Mutations in a minibinder against putative pterin-4-alpha-carbinolamine dehydratase

The target is putative pterin-4-alpha-carbinolamine dehydratase.

Target sequence: MTITCSLSDKKCIPCEGGVPPLEKKEIDKLLSELQNEWIVNESGHLYKKYKFPDFMQPIEFANKIAALAEQEVHHPDLTISWGACIVEIWTHKIDGLTESDFILAAKIDLLQN

Starting binder sequence: SDDYPRITISFYDDYRDIRIRFRGRTYYFRFIRKGGYYVPDYDFFDYRGMDDDIRRFVYWFFDYFFKDFIN

Computed backbone of the complex, before any changes:
């Protein structure tokens, strides 16, 4: 019997320096569980550009992400510009990806209307 | 576009770096964790050449964004 939970139902686990980075096979599997627009960029980070019709909506969205990141104790880099909020996620202490990066990505997707 | 700033927020364990690009200039800000709060690190700030438009935006942005974000 297999019990599965969606990524967004999980809790981010703080990296204390003992968690190894995910390998490519694990990354590909977790990436397939996210919405289609998430990618792993050239730096090896999770990356998604959210688009909006103005300047204020991306700021409001980024503020929601910040509140979520404080709850999860796991934070992305955010770039806000007119019409866009770019979200970049990785685990700094290992300079790579952990499951918590994908958990945060899935939760950020739920913040959209 | 060039009429609106581009803001990049980088999160570290004990500090937050904010980079604001506007009209070809880049301004740098850092907030450091002290107790349960983040406070400005004025030694890190680089706001050379800030005109009144970007200054008003920066004050508004930090008051609006940081009120809920770092406190």

All structures and binding outcomes described here are computed predictions, not measurements.

Round 1. The mutation T8->I replaces a threonine in the binder's first strand that hydrogen-bonds to target T79. Introducing it is predicted to leave binding about the same, and the starting design remains the current lead. I8 rests against target T79, so nonpolar contact may offset the lost hydrogen bond.

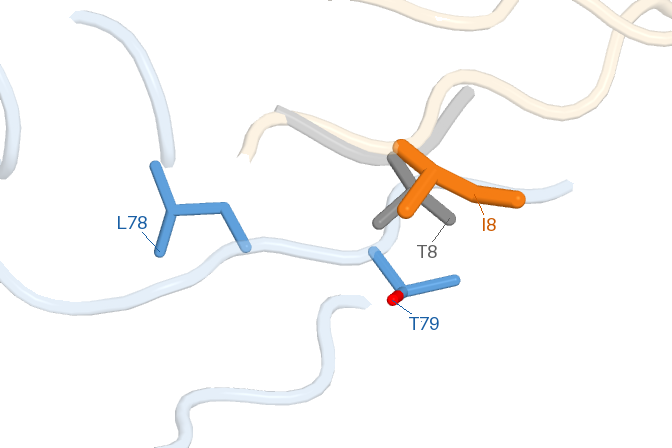
T8->I beside target L78 and T79, with the old side chain in gray, the new one in orange and target residues in blue. In every panel, a dashed line is a polar contact in that particular model; a bond that most other predictions lack is treated as absent in the text.

Round 2. F57->Y adds a hydroxyl to a ring in the binder's helix that lies against target F55. With this mutation, predicted binding gets worse, and the current lead stands. Y57 makes no lasting target contact, which suggests that a polar group is poorly accommodated at this hydrophobic site.

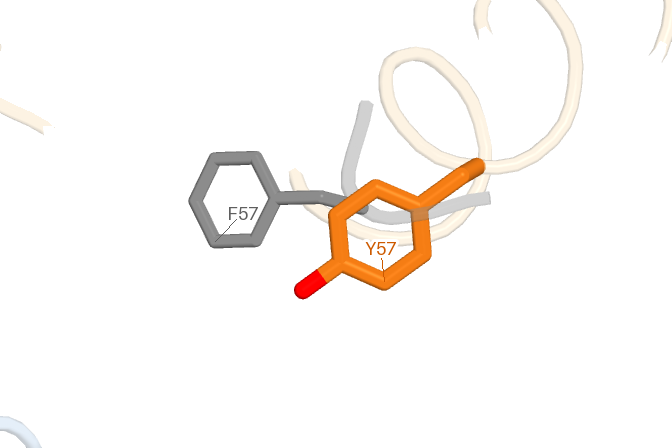
F57->Y, with the old binder superimposed on the new pose.

Round 3. In I7->S + D68->Y, binder strand residue I7 touches target F55 and I80, while helix residue D68 has no stable partner on the target. Carrying both, the binder is predicted to be greatly impaired relative to the current lead, and the pair is dropped. S7 keeps the backbone hydrogen bond to target I80 but loses both side-chain contacts, and Y68 reaches target N63 and A67. Lost hydrophobic packing is a plausible cause, though neither mutation is tested alone.

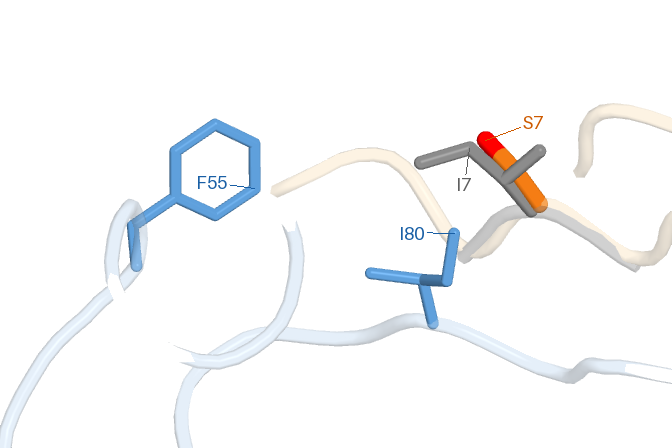
I7->S with target F55 and I80.

Round 4. R16->T removes an arginine in the binder's second strand that forms a salt bridge with target E70. In the modelled complex this is an affinity-enhancing change, and the variant becomes the current lead. T16 makes no persistent target contact, but binder F57 now meets target I59, and binder F65 meets target A66. Removing the long side chain may let the helix settle more closely.

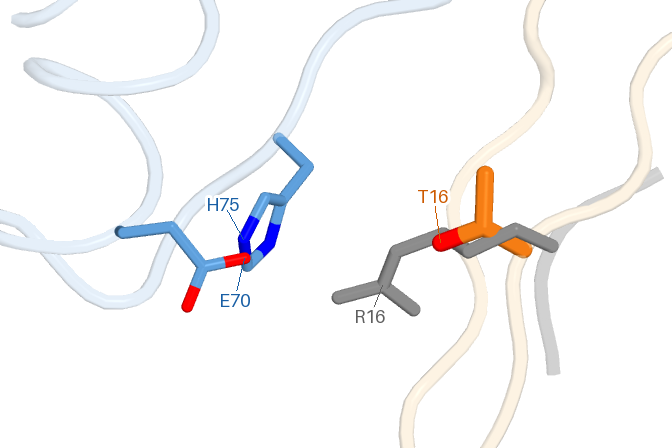
R16->T with target E70 and H75.

Round 5. T8->I is tried on the new background, again replacing the binder's hydrogen-bond partner for target T79. When it is introduced, the predicted complex is essentially no different in strength, and T8 stays. I8 only grazes target L78 and T79, while binder I7 gains packing against target I80. The threonine's hydrogen bond appears dispensable.

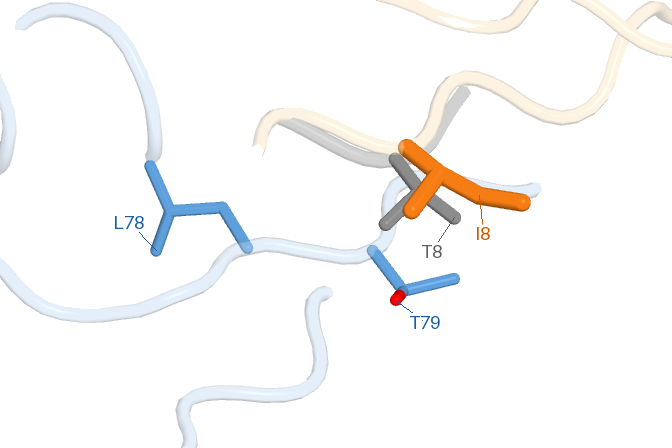
T8->I with target L78 and T79.

Round 6. F57->S + F65->V shrinks two binder helix residues, the first touching target F55 and I59, the second target A62, N63 and A66. If the binder takes on both, its engagement is expected to be severely impaired, so neither is kept. S57 loses contact, V65 touches target I59 instead of the earlier partners, and binder Y64 leaves target N63. Small side chains probably cannot cover the surface that the two rings occupy.

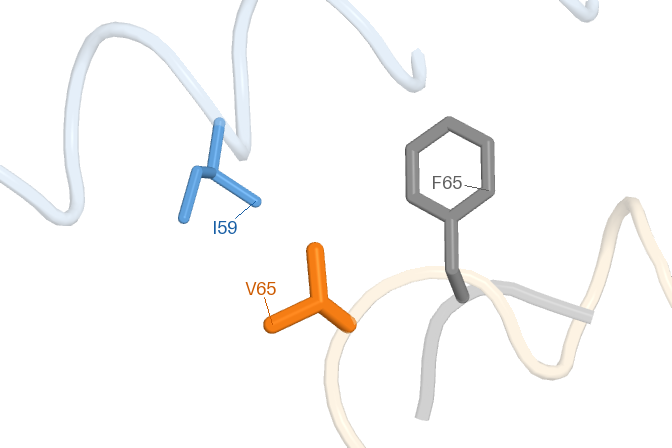
F65->V with target I59, the old binder superimposed on the new pose.

Round 7. S1->D + T16->I alters the binder's first residue, which brushes target W82, and a strand residue without stable target contact. Introducing the pair leaves computed binding roughly intact, and the current lead is retained. Neither new side chain engages the target, which may explain the indifference, although binder I7 gains contact with target I80.

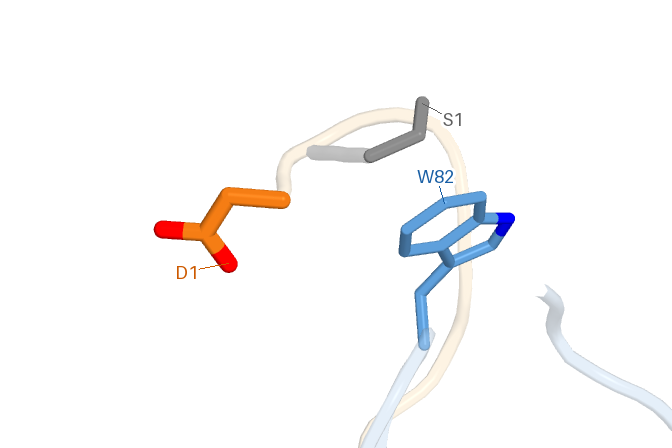
S1->D with target W82.

Round 8. D13->P + F69->V changes two binder loop residues: D13 skims target K93, and F69 lies against target E70. For this pair, predicted binding stays about where it was, and neither is carried forward. P13 and V69 both lack persistent target contacts, suggesting that the original ones contribute little.

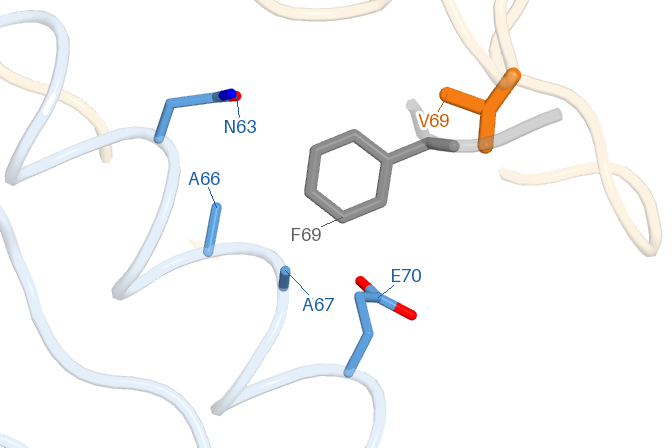
F69->V with target N63, A66, A67 and E70.

Round 9. Y4->F removes the hydroxyl from a binder loop residue resting on target F55 and W82. Carrying it, the binder is about unchanged in predicted binding, and the current lead keeps Y4. F4 holds both partners, and binder D68 gains contact with target N63. The hydroxyl seems unnecessary for packing here.

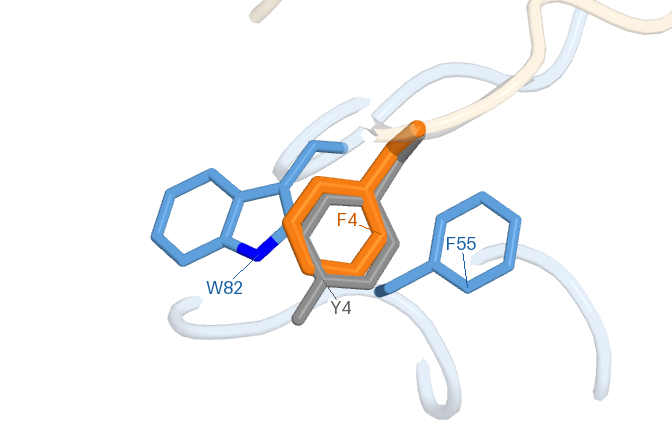
Y4->F with target F55 and W82.

Round 10. F11->W + F69->L enlarges a binder strand residue touching target A66, H75 and L78, and replaces the loop residue lying against target E70. The variant is computed to enhance affinity and becomes the current lead. W11 keeps the same three partners, L69 only brushes target E70, and binder I7 gains packing with target I80. The larger indole may fill its site more fully, but its effect cannot be separated from that of L69.

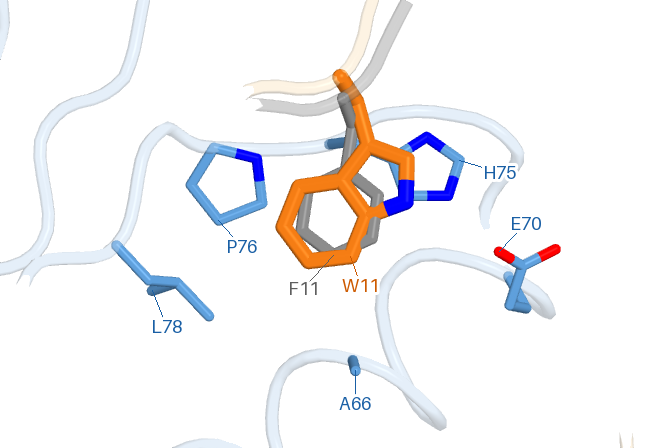
F11->W with target A66, E70, H75, P76 and L78.

Round 11. W60->F + F61->L trims adjacent binder helix residues, W60 touching target M56 and I59, and F61 touching target I59 and I80. When both are introduced, the modelled complex is weaker, and they are discarded. F60 retains only target M56, while L61 scarcely reaches target I59. The smaller side chains probably leave this hydrophobic patch underfilled.

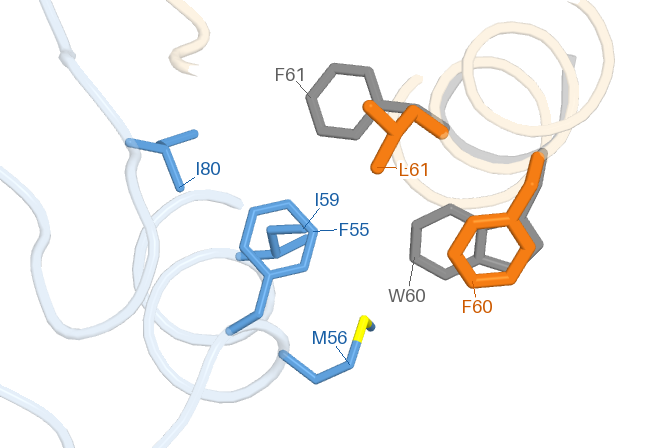
W60->F + F61->L with target F55, M56, I59 and I80.

Round 12. In D13->F + F57->H, binder loop residue D13 lightly touches target K93, and helix residue F57 sits against target F55 and I59. If the binder takes on this pair, its engagement is predicted to be greatly impaired, so the current lead stands. Neither new residue holds a target contact, and binder F61 loses target I80. The polar histidine is the likelier cause, given round 2, though F13 may contribute.

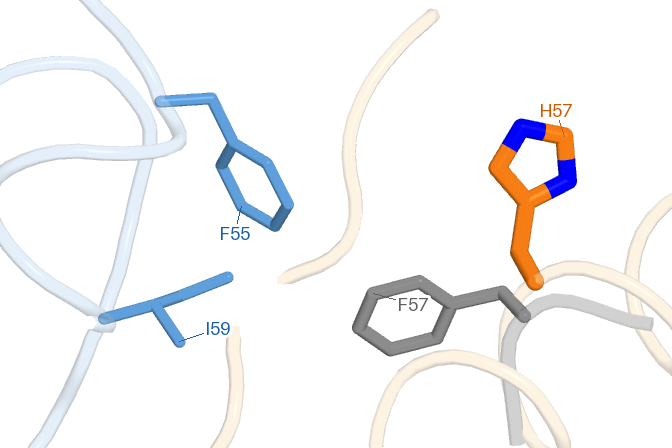
F57->H with target F55 and I59.

Round 13. F31->Y + F62->L changes residues in the binder's third strand and helix, neither in stable contact with the target. Introducing them is predicted to raise binding, and the variant becomes the current lead. The new residues also stay off the target. Elsewhere, binder F65 gains a backbone hydrogen bond to target N63, binder L69 and I70 settle against target E70, and binder I7 loses its packing with target I80. An adjustment within the binder's fold is possible, but direct contacts do not explain the gain.

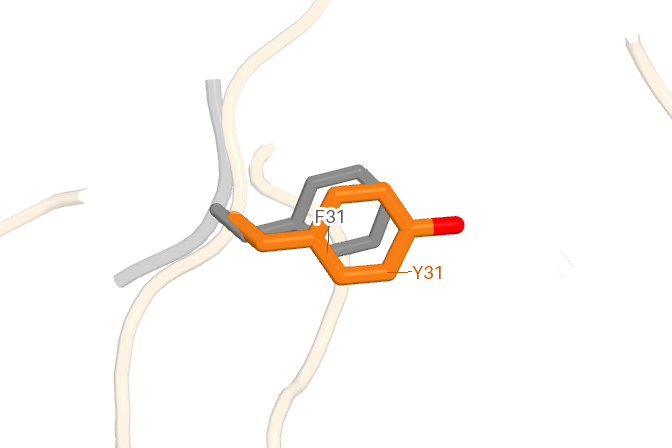
Close-up of F31->Y in the binder.

Round 14. S1->F + F57->Y replaces the binder's terminal serine, which grazes target W82, and the helix ring touching target F55 and I59. With these mutations, predicted binding gets much worse, and both are dropped. F1 has no lasting contact, and Y57 keeps only target F55. Binder W60 also loses target I59, and binder L69 and I70 lose target E70. As in round 2, the hydroxyl may disturb the seating of the helix, although here it is not the only change.

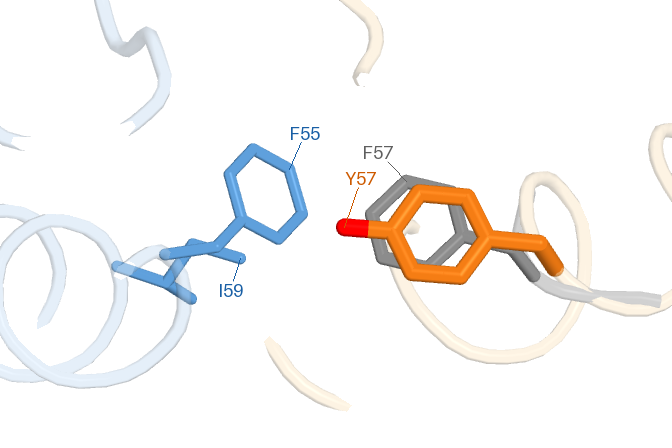
F57->Y with target F55 and I59.

Round 15. In Y4->K + S10->N, binder loop residue Y4 rests on target F55 and W82, and strand residue S10 hydrogen-bonds to target D77. Carrying both, the binder roughly matches the current lead in predicted binding and does not replace it. K4 touches the same two rings, probably through its aliphatic stem, and N10 keeps the hydrogen bond while also packing against target D77. Each seems able to fill its predecessor's role.

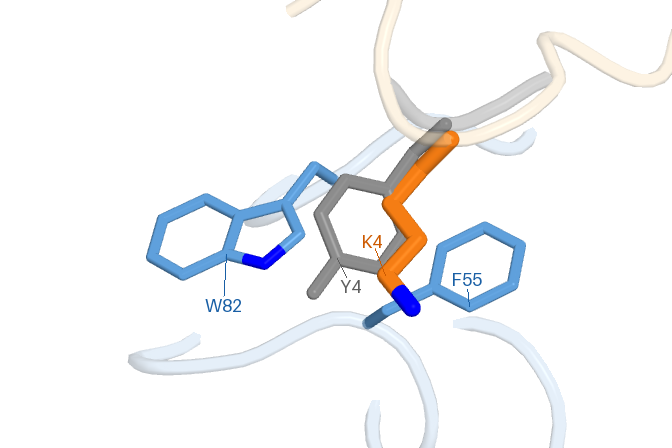
Y4->K with target F55 and W82.

Round 16. R6->Q + I9->W alters the binder's first strand, where R6 touches target T79 and I9 pairs with the backbone of target L78. In the modelled complex this is an affinity-reducing change, and it is not kept. Both contacts persist, and W9 adds packing against target A66 and L78. Binder I7 and F65 gain target I80 and I59, respectively, but binder F61 loses target I59, binder L69 loses target A66, and the hydrogen bond from binder F65 to target N63 disappears. The bulky indole may crowd the binder's helix, though a role for Q6 is not excluded.

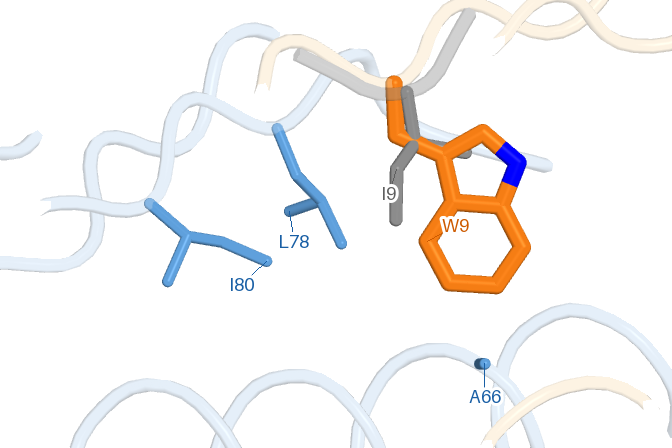
I9->W with target A66, L78 and I80.

The best design overall is that of round 13, which carries F11->W + R16->T + F31->Y + F62->L + F69->L. It is predicted to bind far better than the starting design, and its interface is modelled with confidence.

Final binder sequence: SDDYPRITISWYDDYTDIRIRFRGRTYYFRYIRKGGYYVPDYDFFDYRGMDDDIRRFVYWFLDYFFKDLIN

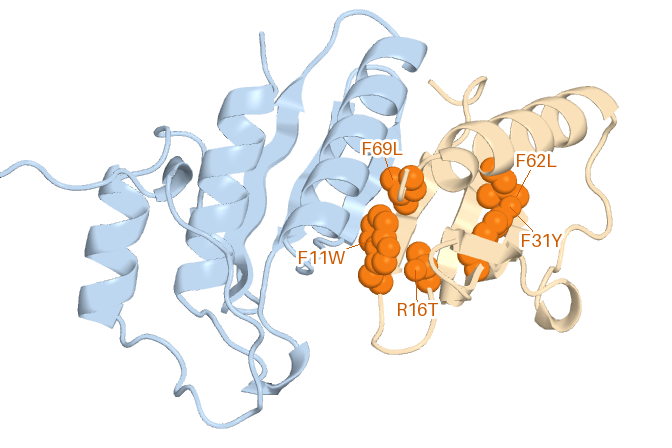
The final complex, with the target in pale blue, the binder in pale orange and side chains that differ from the start as orange spheres.

The predictions favor a binder that pairs a strand with the target and covers the neighboring hydrophobic surface with an aromatic helix face. On the strand, binder I7 and I9 form backbone hydrogen bonds with target I80 and L78. Isoleucine is the preferred residue tried at both positions, alongside a hydrogen-bonding side chain at 10 for target D77 and a large aromatic at 11 for target A66, H75 and L78. On the helix, binder F57, W60, F61, Y64 and F65 together cover target F55, M56, I59, A62, N63, A66 and I80, with the clearest preference being phenylalanine at 57.

At the margins, binder positions 4, 8 and 69 tolerate the substitutions tried. Target E70 is met in the final model by a salt bridge from binder R33, a hydrogen bond from binder Y38 and packing from binder L69 and I70, while position 16 does better with threonine or isoleucine than with arginine. The predictions argue against polar groups at binder position 57 and, on the evidence of paired mutations only, against shrinking the interface aromatics at 60, 61 and 65, placing serine at 7 or placing tryptophan at 9.